Engineer: The target is a CBS domain-containing protein from Bacillota: MNILVLLIPKSQVEFVEDTFTIRQTIEKMSHHHYSAIPVINGKGEYVGTIKEGDLLWYIKENCDLNYKNAEHICIKEINRIKDNIAINSRQTVEELLDLSMEQNFIPVVDDFNHFIGIVTRKSIIKYLIKNKN

The starting antibody Fv, with each chain numbered sequentially, is: VH: QVQLQQSGAELVKPGASVKLSCKASGYTFTSFYINWVRQRPEQGLEWIGWINPASGKTQYNEKFKGKATLTTDTSSSTAYMQLSRLTSEDSAVYFCARKESFNVEIYWGQGTLVTVSA VL: DIVMTQSPATLSVTPGDRVSLSCRASQSIVGYVHWYQQKSHESPRLLIKYRSQRASGIPSRFSGSGSGSDFTLSINSVEPEDVGVYYCQNVKSRAWTFGAGTKLELK

Folding the sequences together gives this model.
């Protein structure tokens, strides 16, 4: 099975850029009810994932964060434990399914690490249901 | 550009202590943890611990608790590791290292050789 | 506390050989494994991130694969410059855990 069949393309995915502030990121995540959001750099490359837990960790370890300071602190200043692991369209369906057990969404990249979209657990389930009938 | 410049080689006697330094440049020092790693001759990499320069919080590999003490001086952008009660088993190269923000690549210092000899 | 076990300890090869280096985690770390190459008197260089993604500037002869706990670094045609020690690293947590390394040497 070609994993691109499961792709939710970049045009349908909310993401942030690595130059976003903490406030901009929180606002975008809360507006779309995301607990995690892909981060892309100026070249369109996938560079990581910001999770609500990363933001809470930053607040816990940096006592000066408040709403006004969040306007001035870039998300590149947030130390993250782990990012969602991306997959390339040439990787196996087995690898995709293994990641889906751990990650709510899987970033999909091309050979140059350009972000082209995501695969979600929901998109996998929808595909399997549709093809059983 | 990110650089981690470590202090020069140390020759010390058993039972002594030594304080190694790691001066950071090219980034906001308080934004990233500094990790310390030991590599003994003909052996692998051993993680010692990390320090968060923003808070002073640390985590140590259990093996190094009581042996290593990690501190920072934010005014000079310098991380320190004090090694106590040195023995010949502590002779090694000691690296400081920092994880890249949006890349998983590690920025390594050049290493500091510590030699413990009677 | 996750233990990373590498095998073999040493691998003697001839240029052009296809080789595989093994790394096993004591429990599942999903794809949170990195592979490094360390040449004599140098700091480690990142080869493979997150189990299978080649780092920037790394030749295509290097590849990574595996499951959630069993990982393989492959070199499909060894070159003399590939001599060195190869480490896997658990990156699922902030405590860095390295394997003991596999030494790659020429026959």
């Amino acid at each position: 099975m070609n994993i691109l069949v499961l792709l939710i393309p970049k045009s349908q995915v909310e993401f942030v850029e690595d130059t976003f502030t903490i406030r901009q990121t929180i606002e975008k995540m809360s507006h779309h009810h995301y607990s995690a959001i892909p981060v892309i750099n100026g070249k369109g490359e996938y560079v990581g994932t910001i999770k609500e837990g990363d933001l809470l960790w930053y607040i816990k370890e940096n006592c000066d964060l408040n709403y006004k300071n969040a306007e001035h602190i870039c998300i590149k200043e947030i130390n993250r434990i782990k990012d969602n692991i991306a997959i390339n369209s040439r990787q196996t369906v087995e690898e995709l399914l293994d990641l889906s057990m751990e990650q709510n969404f899987i970033p999909v990249v091309d050979d140059f690490n350009h972000f082209i979209g995501i695969v979600t657990r929901k998109s996998i389930i929808k595909y399997l249901i549709k093809n059983k009938n | 550009q990110v650089q981690l410049q470590q202090s020069g080689a140390e020759l010390v006697k058993p039972g002594a202590s030594v304080k190694l330094s790691c001066k950071a440049s090219g980034y906001t020092f308080t934004s990233f943890y500094i990790n310390w790693v030991r590599q003994r001759p003909e052996q692998g990499l051993e993680w010692i611990g990390w320090i968060n320069p923003a808070s002073g919080k640390t985590q140590y590999n259990e093996k190094f608790k009581g042996k290593a003490t990690l501190t920072t001086d934010t005014s000079s952008s310098t991380a320190y590791m004090q090694l106590s009660r040195l023995t010949s088993e502590d002779s090694a190269v000691y690296f400081c290292a920092r994880k890249e923000s949006f890349n998983v690549e590690i920025y390594w210092g050049q290493g500091t050789l510590v030699t413990v000899s009677a | 506390d996750i233990v990373m076990t590498q095998s073999p300890a040493t691998l003697s090869v001839t240029p052009g050989d296809r080789v595989s280096l093994s790394c096993r985690a004591s429990q599942s770390i999903v794809g949170y494994v990195h592979w490094y190459q360390q040449k004599s008197h140098e700091s480690p260089r990142l080869l493979i991130k997150y189990r299978s993604q080649r780092a920037s500037g790394i030749p295509s002869r290097f590849s990574g694969s595996g499951s959630g706990s069993d990982f393989t670094l492959s070199i499909n045609s060894v070159e003399p410059e590939d001599v060195g020690v190869y480490y896997c690293q658990n990156v699922k947590s902030r405590a860095w855990t390295f394997g003991a390394g596999t030494k790659l040497e020429l026959k």

Analyst: Every structure and binding outcome here is predicted by a model, not measured.

Engineer: The first step combines heavy p.Thr28Asp, heavy p.Phe102Ser and light p.Tyr50Phe. Heavy Thr28 grazes target Glu77, heavy Phe102 nestles among target Asp18, Val39, Val47, Ile75, Lys76 and Arg80, and light Tyr50 rests on target Ile85. Do these mutations undermine what the parent does well?

Analyst: Yes, predicted binding is far worse. No reliable pose emerges. Losing the phenylalanine's extensive packing is a plausible cause, though not isolated here.

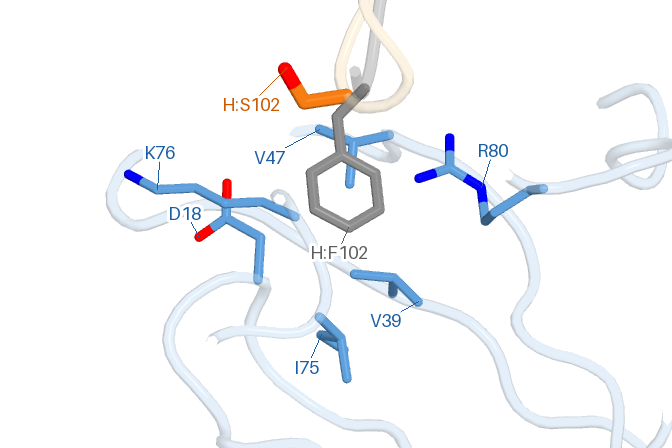
Heavy p.Phe102Ser, old side chain gray and new orange, with target residues including Val39, Val47 and Ile75 in blue. In every panel, a dashed line is a polar contact in that particular model; a bond that most other predictions lack is treated as absent in the text.

Engineer: Heavy Tyr33 hydrogen-bonds to target Glu61 and lies against Asn79, while light Gly31 skims target Ile85. Is heavy p.Tyr33Phe with light p.Gly31Phe worse at binding than the parent?

Analyst: Yes, it is predicted to be worse. Light Phe31 reaches target Ile85, Asp98, Leu99 and Glu102, but the pose shifts, and heavy positions 33 and 52 lose their bonds to target Glu61. Those losses may outweigh the added packing.

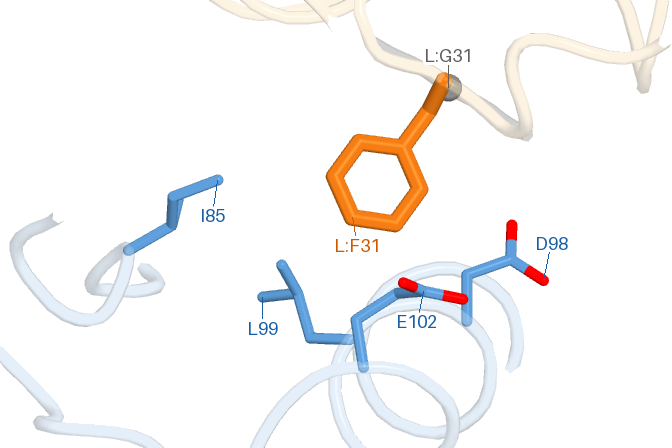
Light p.Gly31Phe with target Ile85, Asp98, Leu99 and Glu102.

Engineer: Heavy Phe102 occupies its pocket, and light Tyr32 contacts target Lys82, Ile85 and the Asp83 backbone. Would heavy p.Phe102Trp with light p.Tyr32Asn help or hurt?

Analyst: Hurt badly, the model says, leaving no dependable pose. Tryptophan may be too bulky, or asparagine too short to replace the tyrosine.

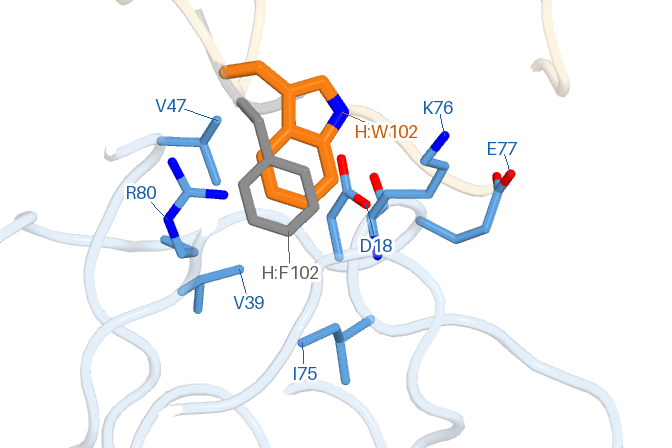
Heavy p.Phe102Trp with target Val39, Val47, Ile75 and Arg80.

Engineer: Beside that pocket-filling phenylalanine in CDR-H3, heavy Ser101 hydrogen-bonds to the target's Lys76 backbone and Arg80. Would heavy p.Ser101Asp with heavy p.Phe102Leu be preferred over the parent?

Analyst: No, the parent is predicted to bind far better. The variant cannot be placed confidently. Aspartate may suit the backbone contact poorly, and leucine may underfill the pocket.

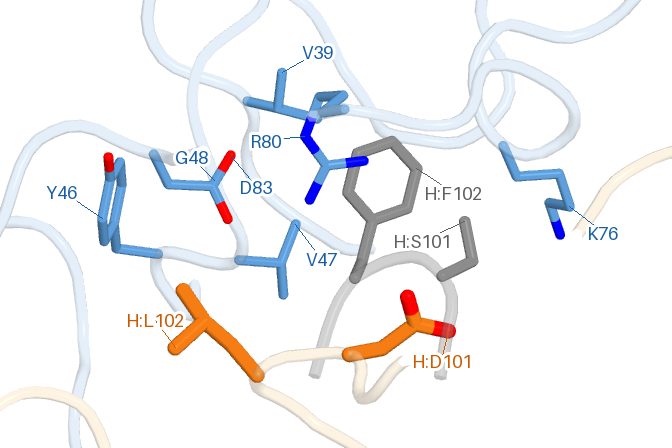
Heavy p.Ser101Asp and p.Phe102Leu, laid onto the parent's pose, with target Val47, Lys76 and Arg80.

Engineer: In CDR-L3, light Lys92 sits near target Lys82, while light Arg94 salt-bridges target Glu61 and touches Ile81. Do light p.Lys92Tyr and p.Arg94Pro make a better binder?

Analyst: Yes, in the prediction they do, and this becomes the parent. Light Tyr92 only brushes target Lys82 and Glu102, and light Pro94 has no lasting contact. Relieving repulsion between the lysines may outweigh the lost salt bridge.

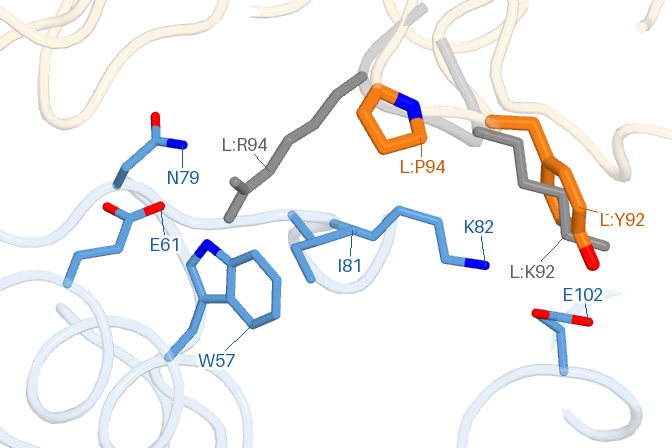
Light p.Lys92Tyr and p.Arg94Pro with target Glu61, Ile81 and Lys82.

Engineer: Given those faint contacts of light Tyr92, does light p.Tyr92His undermine the parent?

Analyst: Yes, computed binding weakens. The histidine's backbone hydrogen-bonds to target Lys82, and light Tyr50 gains a bond to target Asp83, so the contacts don't explain the decline.

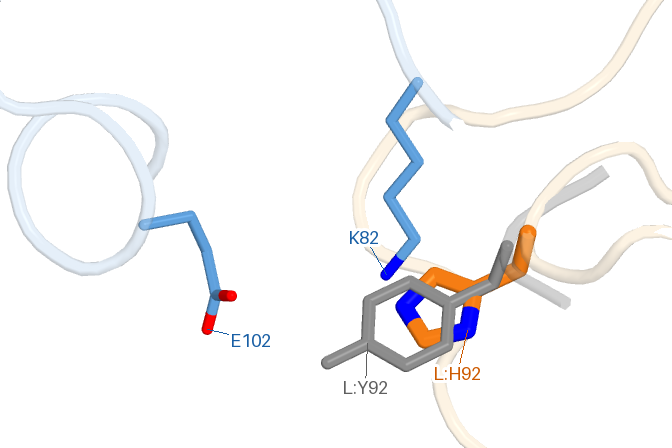
Light p.Tyr92His with target Lys82 and Glu102.

Engineer: In CDR-H2, heavy Asn52 hydrogen-bonds to target Glu61. Is heavy p.Asn52Tyr worse at binding?

Analyst: No, it is predicted to be better and is carried forward. The tyrosine lies against target Trp57 and Glu61 and hydrogen-bonds to Asn62, while heavy Tyr33 also meets target Trp57. A ring with a polar tip seems to suit this mixed aromatic and polar patch.

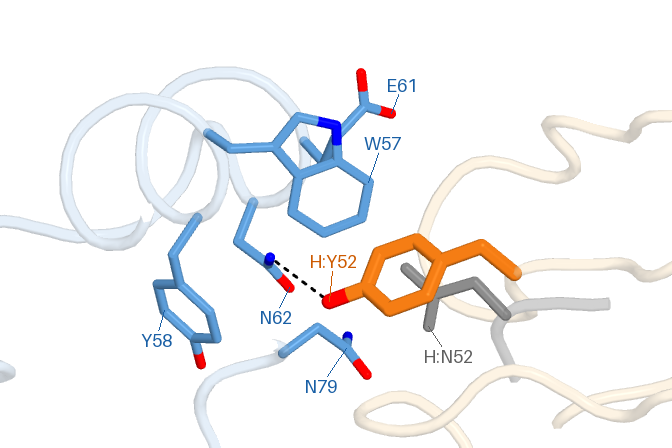
Heavy p.Asn52Tyr with target Trp57, Glu61 and Asn62.

Engineer: Heavy Tyr52 now covers that patch, and heavy Ala54 just reaches target Glu61 and Asn62. Would heavy p.Tyr52Leu with p.Ala54Phe help or hurt?

Analyst: Hurt, by the prediction. Heavy Phe54 presses against target Glu61 and Asn62, but heavy Leu52 retains only target Glu61. Both contacts with target Trp57 disappear, which probably matters more.

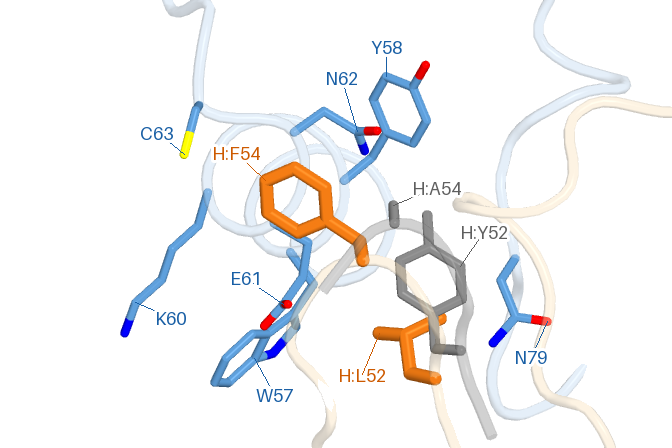
Heavy p.Tyr52Leu and p.Ala54Phe with target Trp57, Glu61 and Asn62.

Engineer: Heavy Tyr33 leans on target Trp57 and Asn79. Would heavy p.Tyr33Asp be preferred?

Analyst: No, the parent is expected to bind better. Aspartate hardly reaches target Asn79, and light Gln53 loses its bond to the target's Ala86 backbone. The missing ring is the likely cost.

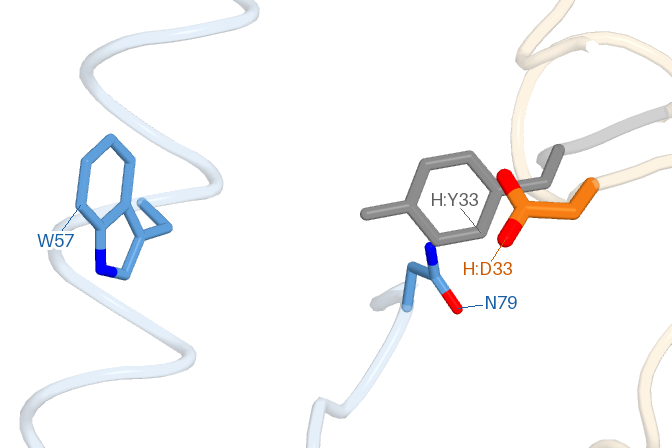
Heavy p.Tyr33Asp with target Trp57 and Asn79.

Engineer: Heavy Ser31 hydrogen-bonds to target Glu77 and Asn79, light Ser52 bonds to target Gln91, and light Tyr92 grazes target Lys82 and Glu102. Do heavy p.Ser31Gly, light p.Ser52Thr and light p.Tyr92Gln make a better binder?

Analyst: No, a worse one in the model. All three make only glancing contacts, and light Arg51 loses its salt bridge to target Asp98. The thinner polar network may be responsible, but no single mutation can be blamed.

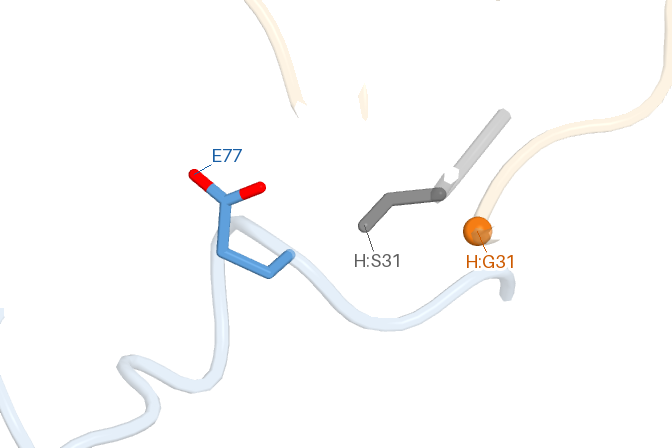
Heavy p.Ser31Gly with target Glu77.

Engineer: Heavy Phe102 fills its pocket, while light Ser52 and Gln53 bond to target Gln91 and the Ala86 backbone, respectively. Do heavy p.Phe102Tyr, light p.Ser52Gly and light p.Gln53Asp undermine the parent?

Analyst: Yes, predicted binding falls sharply. The pose shifts, heavy Tyr102 settles against target Tyr46 and Asp83, and both light positions disengage. The pocket may not accommodate a hydroxyl, though the light mutations could contribute.

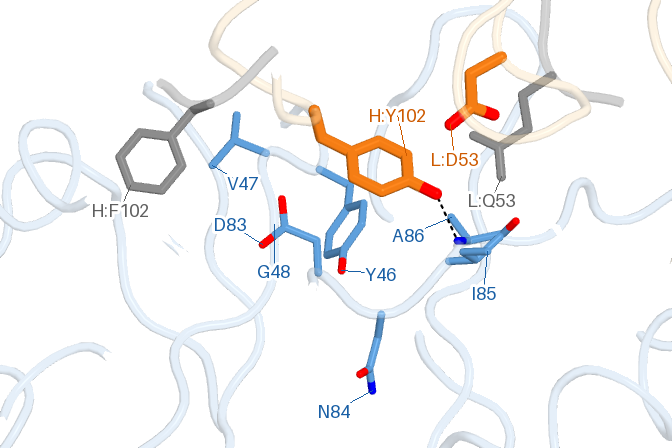
Heavy p.Phe102Tyr and light p.Gln53Asp with target Tyr46, Asp83 and Ala86.

Engineer: Heavy p.Phe102Val changes only the residue in that pocket. Is it worse at binding?

Analyst: Yes, far worse as modelled. Valine contacts target Tyr46 and Asp83 instead, and hydrogen bonds to target Asn62, Lys76 and Glu77 are lost elsewhere. This step isolates the position and suggests that the phenyl ring anchors the wider interface.

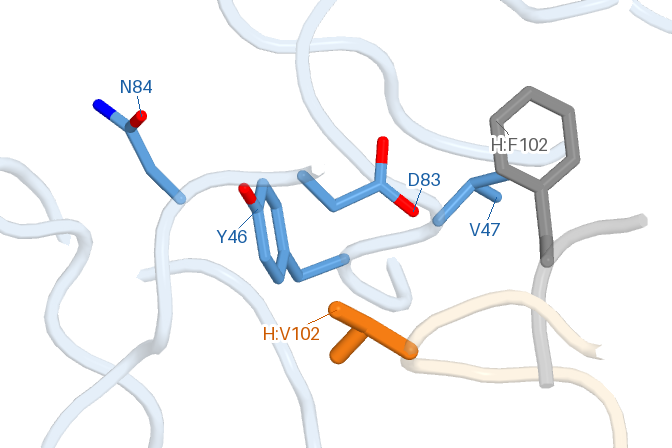
Heavy p.Phe102Val with target Tyr46, Val47 and Asp83.

Engineer: Heavy Phe32 rests on target Glu77, heavy Val104 has no stable contact, and light Arg51 salt-bridges target Asp98. Would heavy p.Phe32His, heavy p.Val104Asn and light p.Arg51Tyr help or hurt?

Analyst: Help, according to the prediction, and all three join the parent. Heavy His32 hydrogen-bonds to target Glu77, light Tyr51 meets target Ile85 and bonds to Gln91, and heavy Asn104 stays unengaged. Heavy Lys57 also pairs with target Glu61, and light Tyr50 with target Asp83. Better polar matching may contribute, but the credit belongs to the set.

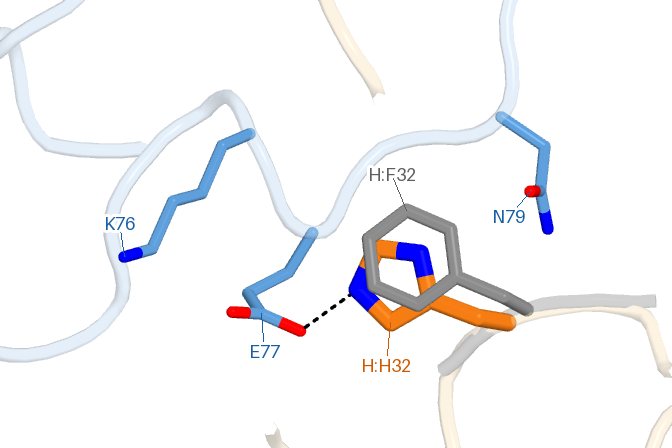
Heavy p.Phe32His with target Lys76, Glu77 and Asn79.

Engineer: Heavy Tyr52 covers target Trp57, Glu61 and Asn62, hydrogen-bonding to the last. Would heavy p.Tyr52Phe be preferred?

Analyst: No, the parent's computed binding is better. Phenylalanine keeps only target Glu61, suggesting that the hydroxyl both supplies a bond and holds the ring against target Trp57.

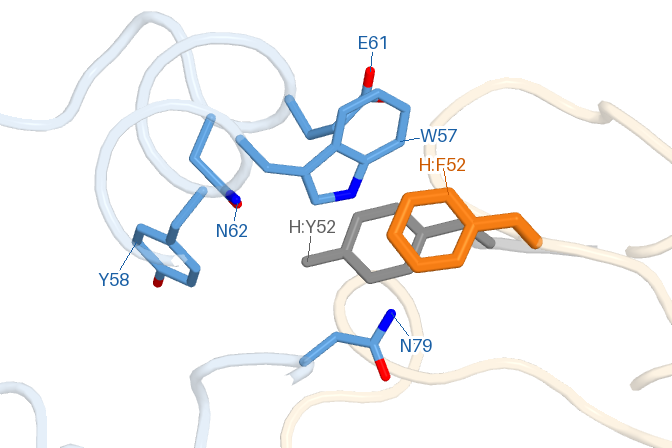
Heavy p.Tyr52Phe with target Trp57, Glu61 and Asn62.

Engineer: Heavy His32 bonds to target Glu77, and light Pro94 has no consistent partner. Do heavy p.His32Phe and light p.Pro94Lys make a better binder?

Analyst: No, predicted binding is about the same, so the parent stays. Heavy Phe32 rests on target Glu77, and light Lys94 skims target Ile81. A regained bond from heavy Thr28 to target Glu77 may compensate for the histidine's.

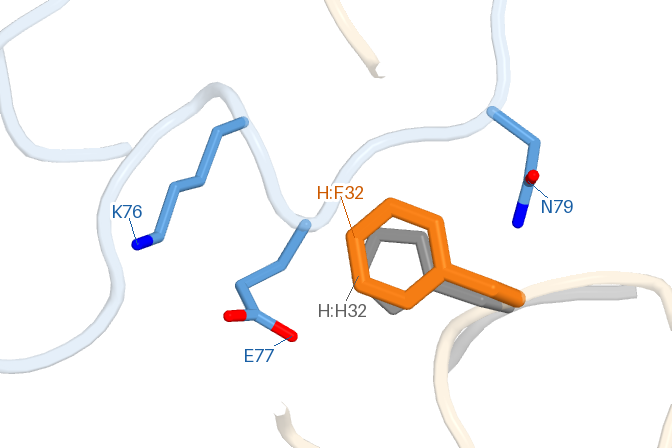
Heavy p.His32Phe with target Lys76, Glu77 and Asn79.

Engineer: Heavy Tyr52 holds the target's Trp57 patch, light Tyr50 engages target Asp83 and Ile85, and light Tyr92 now lies against target Lys82. Do heavy p.Tyr52Glu, light p.Tyr50Phe and light p.Tyr92His undermine that?

Analyst: Yes, severely in the model, which finds no trustworthy pose. Placing glutamate near target Glu61 may cause repulsion, and light Phe50 lacks the hydroxyl for bonding, but the effects cannot be separated.

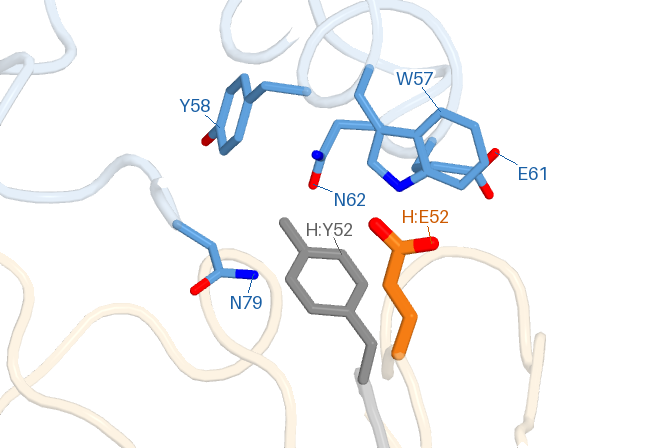
Heavy p.Tyr52Glu with target Trp57, Glu61 and Asn62.

Engineer: In CDR-L2, light Tyr51 touches target Ile85 and bonds to Gln91. Is light p.Tyr51Asn worse at binding?

Analyst: No, they are predicted to be comparable, and the parent is kept. Asparagine makes no persistent contact, so the tyrosine's contacts appear dispensable.

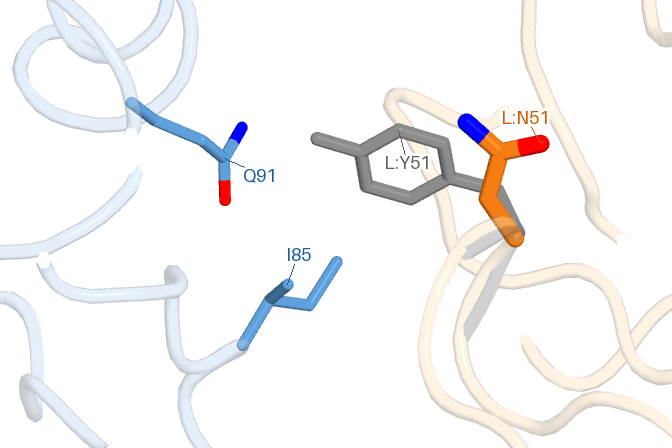
Light p.Tyr51Asn with target Ile85 and Gln91.

Engineer: Which design is best overall?

Analyst: The one carrying heavy p.Phe32His, p.Asn52Tyr and p.Val104Asn with light p.Arg51Tyr, p.Lys92Tyr and p.Arg94Pro. It has a confidently modelled interface and is predicted to bind far better than the start: VH: QVQLQQSGAELVKPGASVKLSCKASGYTFTSHYINWVRQRPEQGLEWIGWIYPASGKTQYNEKFKGKATLTTDTSSSTAYMQLSRLTSEDSAVYFCARKESFNNEIYWGQGTLVTVSA VL: DIVMTQSPATLSVTPGDRVSLSCRASQSIVGYVHWYQQKSHESPRLLIKYYSQRASGIPSRFSGSGSGSDFTLSINSVEPEDVGVYYCQNVYSPAWTFGAGTKLELK

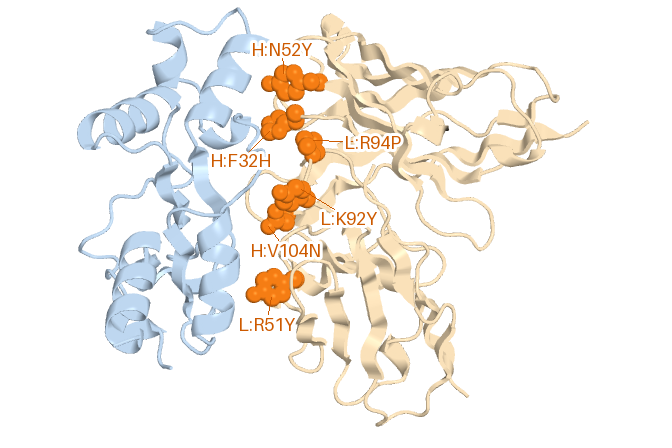
The final complex, target pale blue and binder pale orange, with side chains that differ from the start as orange spheres.

Engineer: What does this target want from a binder?

Analyst: The predictions favor phenylalanine at heavy 102, in the pocket around target Val39, Val47 and Ile75. Every variant replacing it fares far worse, though only valine is tried alone. They also favor tyrosines at heavy 33 and 52 against target Trp57, with the latter's hydroxyl reaching target Asn62.

Around that core, the best design offers hydrogen-bond donors from heavy 31 and 32 to target Glu77, and tyrosines at light 32 and 50 to target Asp83 and Ile85, although their individual worth is unproven. At light 92, tyrosine is favored over histidine, while light 51, and possibly heavy 32 and light 94, allow some variety.

The predictions argue against shrinking the anchoring rings or removing the heavy Tyr52 hydroxyl. More tentatively, they disfavor a positive charge at light 92, beside target Lys82, and a negative one at heavy 52, beside target Glu61.